# Fitting a nanobody to a bacterial thioesterase

A protein surface made of a β-strand and neighboring helices poses a mixed chemical problem. Backbone groups need hydrogen-bond partners, hydrophobic side chains need cover, and charged residues give up their water reluctantly. The site considered here, on a 4-hydroxybenzoyl-CoA thioesterase protein from Gammaproteobacteria, presented all three to a nanobody.

Target sequence: MARTDDWDIDTPFVTRFVVGEAHIDRLNHMNNAVYLSFLEKVAWQHTEALGIGWQSYVDLDAACVVHRHELDYLIPAYLGDELDVATWIEENDGRLAMWRGFQMRRVADGRTIFRARTHYVTVKLSNGRPRRMPQMFVDAYRPAVAKAQ

Starting nanobody: QVQLVESGGGLVQAGGSLRLSCAASGLTLSTGTMAWFRRAPGKEREFVAAIIWDLGSTYYADSVKGRFTISRDHAKNTVSLQMNSLRPEDTAVYYCAASVSLFGLIPVSANAVDYWGQGTRVTVSA

Backbone model:
Amino acid sequence: MARTDDWDIDTPFVTRFVVGEAHIDRLNHMNNAVYLSFLEKVAWQHTEALGIGWQSYVDLDAACVVHRHELDYLIPAYLGDELDVATWIEENDGRLAMWRGFQMRRVADGRTIFRARTHYVTVKLSNGRPRRMPQMFVDAYRPAVAKAQ
Amino acid sequence: QVQLVESGGGLVQAGGSLRLSCAASGLTLSTGTMAWFRRAPGKEREFVAAIIWDLGSTYYADSVKGRFTISRDHAKNTVSLQMNSLRPEDTAVYYCAASVSLFGLIPVSANAVDYWGQGTRVTVSA
């Protein structure tokens, strides 16, 4: 009977991908840099599901840009693995910065293979300088509710 | 404006073949993956096949391996799905799909897709 690891929060935003040959390095596992492409893709998809798109960035002259990634590589991913890639808003200070959490589970055995946190800062789209987070972002990027203990 | 337009659907007897085509416009495919999904009556969309546009690498659902072949034509900006040895359970609306990413990720869930075609119906009779 296969055991599936819990998500770190109750209802993350989840998409599913498969590891293809283009993602594999000389050591026959997924290249460590490819993980960032999954994070970028899922983060943008979640942002759009929250109602923030590229036009929102343009209209508000605001964007969230990456300041720091914290990555934990727990179990290698291999060719043909299906991965559930989850994200959620972990923290939002309501003024400048927010954190996303990420968790990847391998579908075949339900195990968590990777975790990450990403720190974003709000900048003017037009010049890249820090700016106060628009209210639209504050309202949309709401921290996920922690699991009940 | 991104548009994906499918063609080639129709009625075919079991054991027969069909070739689907999808013309893409308004999309830079060099950083993306093109795919086919299908939706059988009463079911959700399911992944069928994908091709990473630049590299030509392909991936297939287990249910279609060996019977279906995905291909692309860079000059025409099209992706095709050759469907051989068709079975009644292949009956579905087939959707062209595109997912844009830096490494050509392979989306196997519908919510990992950025752009959808309107679909083309394939009916496989017993």

Every structure and effect described here came from a computer model's assessment of the interface, not from measurement. Residues are numbered sequentially along each chain, without an antibody numbering scheme.

The starting nanobody met the target mainly through its third binding loop, CDR3, with further contacts from CDR2. Each mutant was built on the best design up to that point, called the working design, and compared with it.

1. The first mutant changed serine 99 to glutamine in CDR3, where the serine only grazed the target's Lys41. The predicted effect on binding was strongly detrimental, and the starting nanobody remained the working design. The model could not place the mutant on the target with confidence, so there were no new contacts to interpret. One possibility is that the longer side chain crowded the base of the loop.

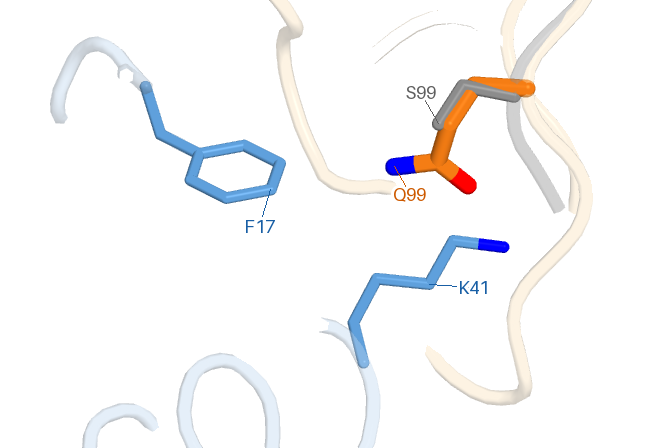
Serine 99 to glutamine, with the old side chain in gray, the new one in orange, and the target's Phe17 and Lys41 in blue. Throughout, dashed lines are the polar contacts of just the one model drawn; the description keeps to bonds found in a majority of the models.

2. Glycine 104 to asparagine altered a CDR3 residue that lightly touched the target's His23. The model suggested that this mutation severely hindered recognition of the target, and glycine stayed. No reliable bound structure emerged. Glycine can adopt backbone angles and fit spaces that other residues find difficult, and the loop may have depended on either ability.

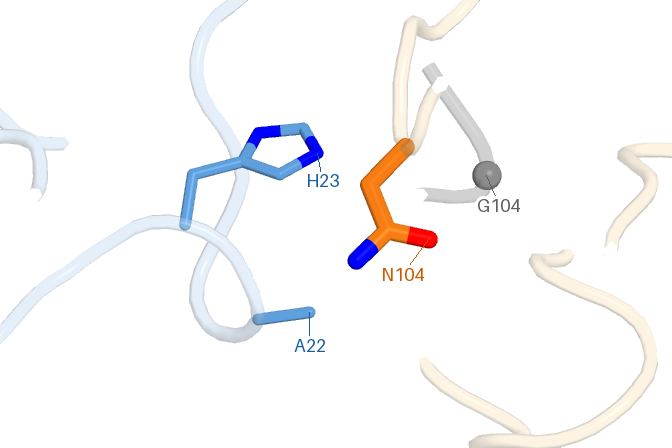
Glycine 104 to asparagine, overlaid on the working design's pose near the target's Ala22 and His23.

3. In CDR2, tyrosine 59 to leucine replaced a ring that rested against the target's Val18. Relative to the working design, this mutant sharply reduced predicted binding, and it was set aside. Its position on the target was uncertain. Leucine is hydrophobic too, but it may have lacked the reach or the flat face needed to cover that valine.

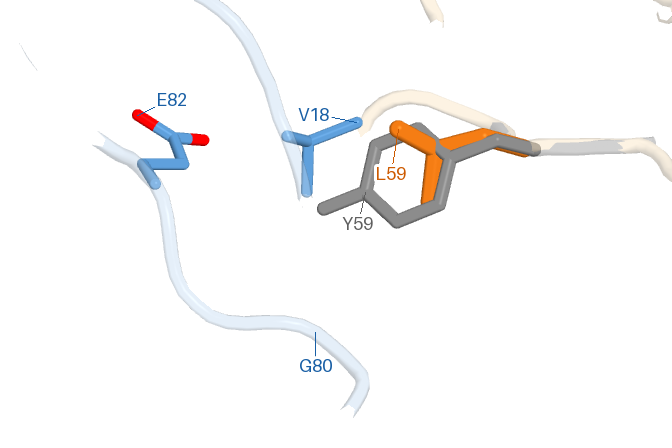
Tyrosine 59 to leucine, overlaid on the working design's pose with the target's Val18, Gly80 and Glu82.

4. Also in CDR2, leucine 55 to arginine changed a residue that lay against the target's Ala22. The computed effect on binding was favorable, and this mutant became the working design. Arg55 kept the contact with Ala22 and added a hydrogen bond to its backbone. Elsewhere, the target's Gln45 gained a hydrogen bond with the binder's Asp114 and lost those with the backbones of Asn111 and Ala112. Arginine plausibly suited the spot because its hydrocarbon stem can pack while its tip donates hydrogen bonds.

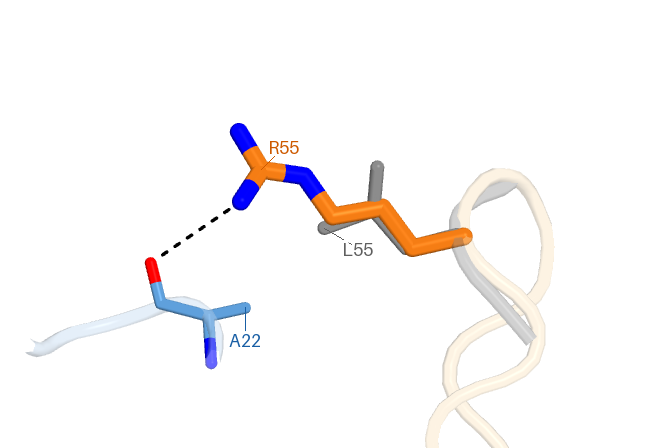
Leucine 55 to arginine beside the target's Ala22.

5. Isoleucine 106 to leucine moved a side-chain branch in CDR3. The isoleucine paired its backbone with that of the target's Val18 and nestled against Val18 and His23. According to the model, the mutation greatly hindered recognition, so it was dropped. No dependable complex was predicted. Isoleucine branches next to the backbone and favors an extended strand, so leucine may have upset both pairing and packing despite being the same size.

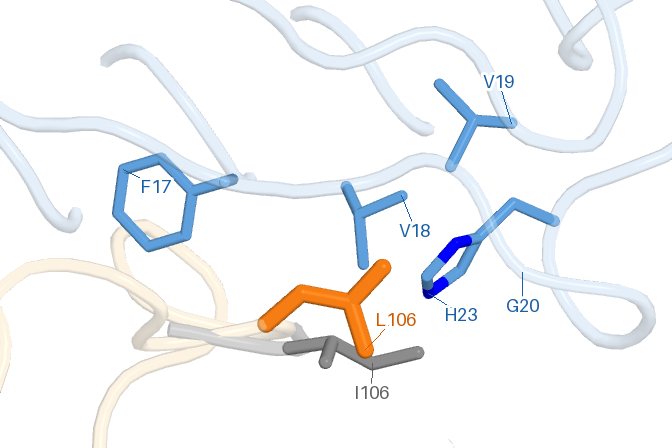
Isoleucine 106 to leucine, overlaid on the working design's pose among target residues including Phe17, Val18 and His23.

6. Alanine 112 to glycine removed a methyl group from a CDR3 residue that touched the target's Thr15 and Phe17. This mutant improved on the working design's predicted binding, and Gly112 was carried forward alongside Arg55. The glycine gave up the alanine's packing, but the backbone hydrogen bond to the target's Gln45 returned. A smaller, more flexible residue probably let the main chain settle where that bond could form.

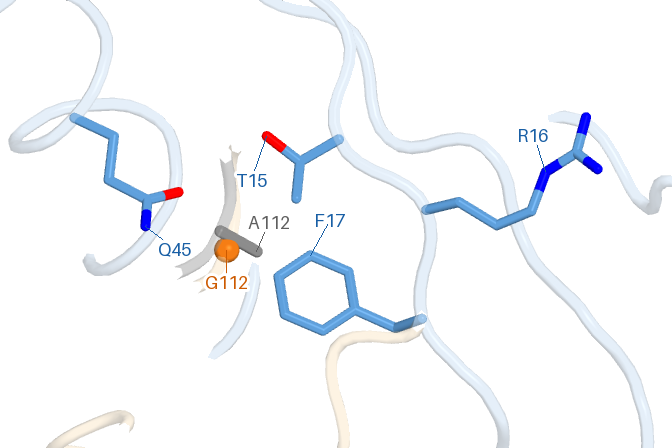
Alanine 112 to glycine with the target's Thr15, Arg16, Phe17 and Gln45.

7. Glycine 112 to arginine changed the same position, whose backbone now bonded to the target's Gln45. The modelled effect on binding was highly detrimental, and glycine was retained. The mutant had no trustworthy bound arrangement. A long side chain may not have fitted where the loop approached the target, and its positive charge could have been unwelcome near the target's Lys41.

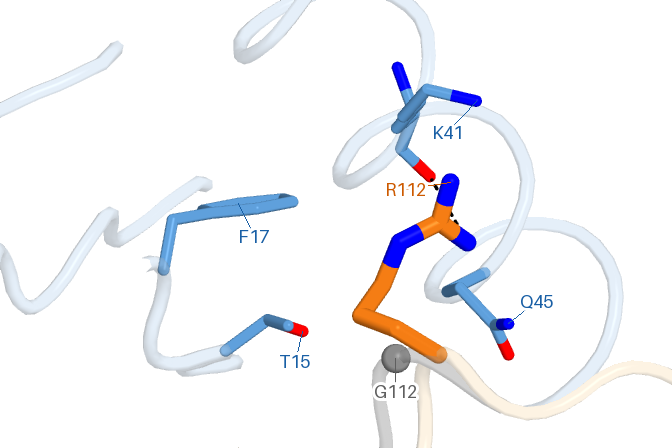
Glycine 112 to arginine with the target's Thr15, Phe17, Lys41 and Gln45.

8. Phenylalanine 103 to glycine removed a CDR3 ring that lay across the target's helical residues Ala33, Val34 and Ser37. The phenylalanine's backbone also hydrogen-bonded to the target's His23. The model indicated that recognition was badly hindered, and the mutation was not kept. Gly103 preserved the bond to His23, and the binder's Ser109 gained a backbone pairing with the target's Arg16, but the ring's packing was gone. Those hydrogen bonds apparently could not make up for uncovering the helix.

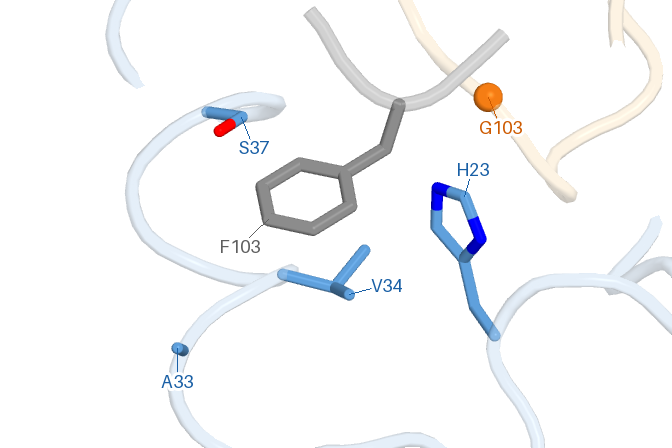
Phenylalanine 103 to glycine with the target's His23, Ala33, Val34 and Ser37.

9. Aspartate 114 to glutamate lengthened a CDR3 side chain that formed a salt bridge with the target's Lys41. Compared with the working design, the mutant greatly reduced expected binding, so aspartate stayed. Glu114 still made the salt bridge, which means the contacts did not explain the result. The extra methylene might have added strain or made the side chain more costly to hold still.

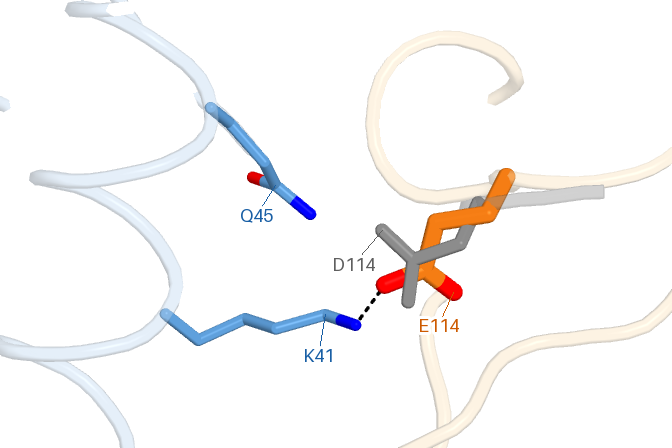
Aspartate 114 to glutamate near the target's Lys41 and Gln45.

10. Valine 100 to proline altered a CDR3 residue whose backbone hydrogen-bonded to the target's Lys41. The effect on predicted binding was very unfavorable, and the working design was unchanged. The model found no convincing placement for this mutant. Proline restricts the backbone and lacks an amide hydrogen, either of which could have reshaped the start of the loop.

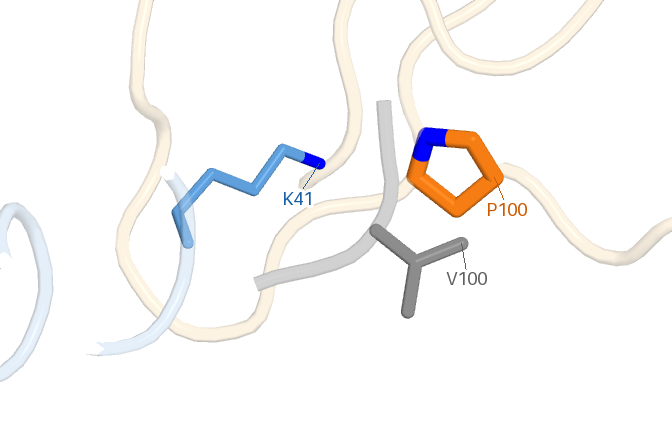
Valine 100 to proline beside the target's Lys41.

11. Tyrosine 59 to aspartate returned to the CDR2 ring that covered the target's Val18. The model suggested that this mutation strongly hindered recognition, and tyrosine remained. Asp59 made no consistent contact with the target, and the binder's Ser109 lost its packing against the target's Arg16. Together with the leucine mutant, this pointed to a need for a large aromatic side chain, which neither shorter replacement supplied.

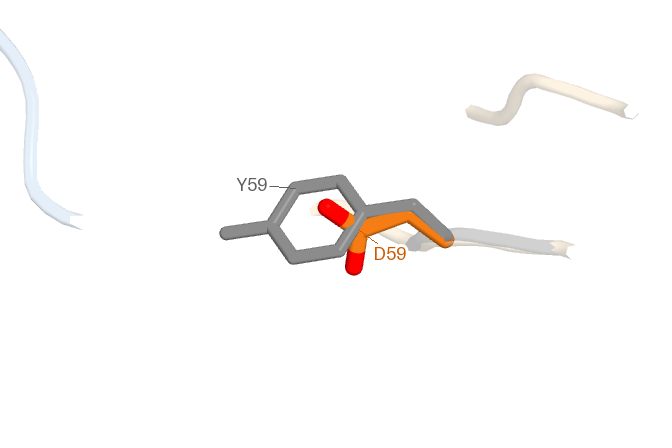
Tyrosine 59 to aspartate, with the working design overlaid on the mutant's pose and no target residue close enough to draw.

12. Leucine 105 to tyrosine changed a CDR3 side chain seated among the target's Phe17, Ser37, Phe38 and Lys41, where strand meets helix. Predicted binding fell far below that of the working design, and leucine was kept. The mutant's bound structure was too uncertain to read. A hollow that accommodated leucine was probably a poor fit for a longer, rigid ring with a polar hydroxyl.

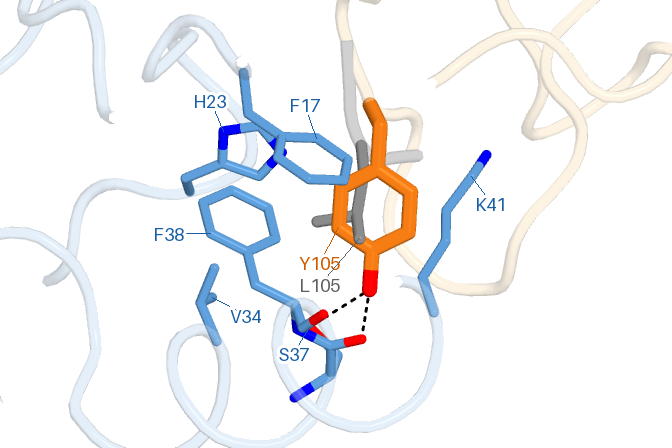
Leucine 105 to tyrosine among target residues including Phe17, Ser37, Phe38 and Lys41.

13. Glycine 112 to serine put a small polar side chain on the CDR3 residue whose backbone bonded to the target's Gln45. The computed effect on binding was severely detrimental, so glycine again stayed. The model could not settle on a complex. Alanine, arginine and serine had all fared worse than glycine, suggesting that the position favored having no side chain, whether for room or for backbone freedom.

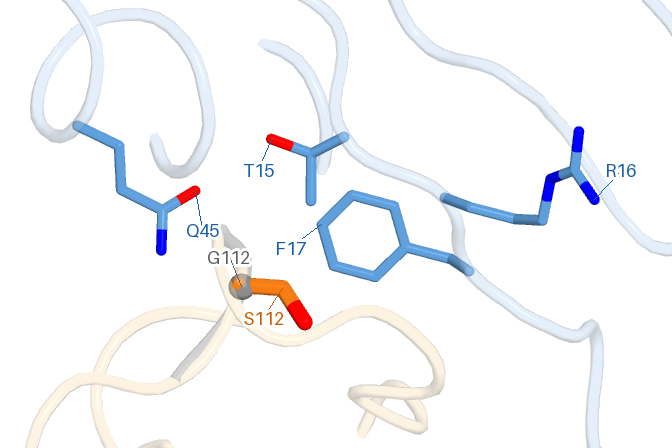
Glycine 112 to serine, overlaid on the working design's pose with the target's Thr15, Arg16, Phe17 and Gln45.

14. Aspartate 114 to threonine replaced the CDR3 salt-bridge partner of the target's Lys41 with a neutral residue. The model indicated much poorer recognition, and the mutation was discarded. No bound arrangement was credible enough to inspect. Losing the charge may have hurt, but glutamate had kept it and also fared badly, so aspartate's length and shape probably mattered as well.

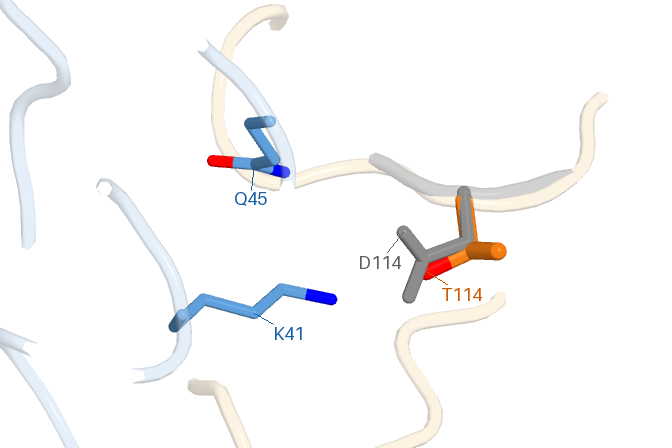
Aspartate 114 to threonine, overlaid on the working design's pose near the target's Lys41 and Gln45.

15. Isoleucine 52 to threonine changed a CDR2 residue that just brushed the target's Ala22 and His23. This mutant improved predicted binding relative to the working design and took its place. Thr52 had no stable contact with the target, but the binder's nearby Ser57 gained a hydrogen bond to the target's Glu21. The benefit may therefore have been indirect, with a smaller, more polar residue allowing CDR2 to adjust.

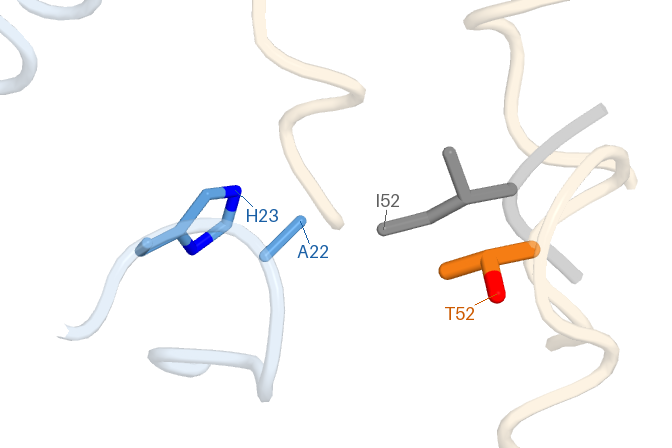
Isoleucine 52 to threonine near the target's Ala22 and His23.

The best design overall combined leucine 55 to arginine, alanine 112 to glycine and isoleucine 52 to threonine. Its predicted binding was far better than the starting nanobody's, and its interface was modelled with confidence. Arg55 still lay against the target's Ala22, although their hydrogen bond no longer appeared, so that bond remained a tentative explanation for arginine's advantage.

Final nanobody: QVQLVESGGGLVQAGGSLRLSCAASGLTLSTGTMAWFRRAPGKEREFVAAITWDRGSTYYADSVKGRFTISRDHAKNTVSLQMNSLRPEDTAVYYCAASVSLFGLIPVSANGVDYWGQGTRVTVSA

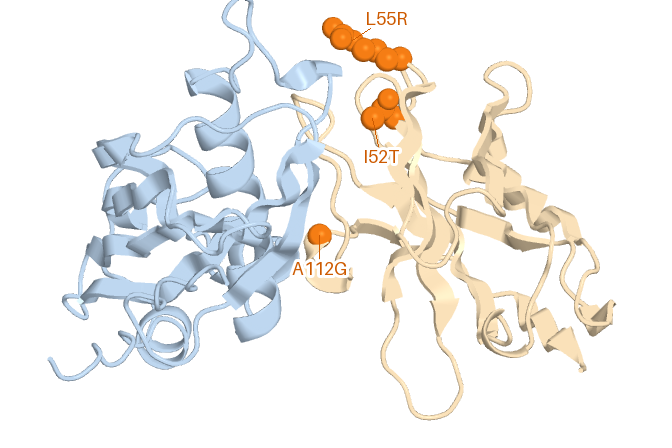
The final complex, with the target in pale blue, the binder in pale orange and the side chains that differ from the start as orange spheres.

For this target, the predictions favored a CDR3 that followed the strand while covering the adjacent helix. The binder's Ile106 and Val108, both branched next to the backbone, paired with the main chain of the target's Val18 and Arg16, and Ser109 and Asn111 continued the hydrogen bonding along that strand. The preferred packing came from leucine at binder position 105 between strand and helix, phenylalanine at 103 on the helix, and tyrosine at 59 over the target's Val18.

Around that core, the predictions favored aspartate at 114 and serine at 99 facing the target's Lys41, and glycines at 104 and 112, whose backbones bonded to the target's His23 and Gln45. In CDR2, they preferred arginine at 55 and threonine at 52 to the original hydrophobic residues. They argued against side chains on those glycines, extra bulk at 99 or 105, proline at 100, and the loss of either aromatic ring. Even conservative swaps at 106 and 114 were predicted to be costly, so this site appeared to want a close match in shape as well as in chemistry.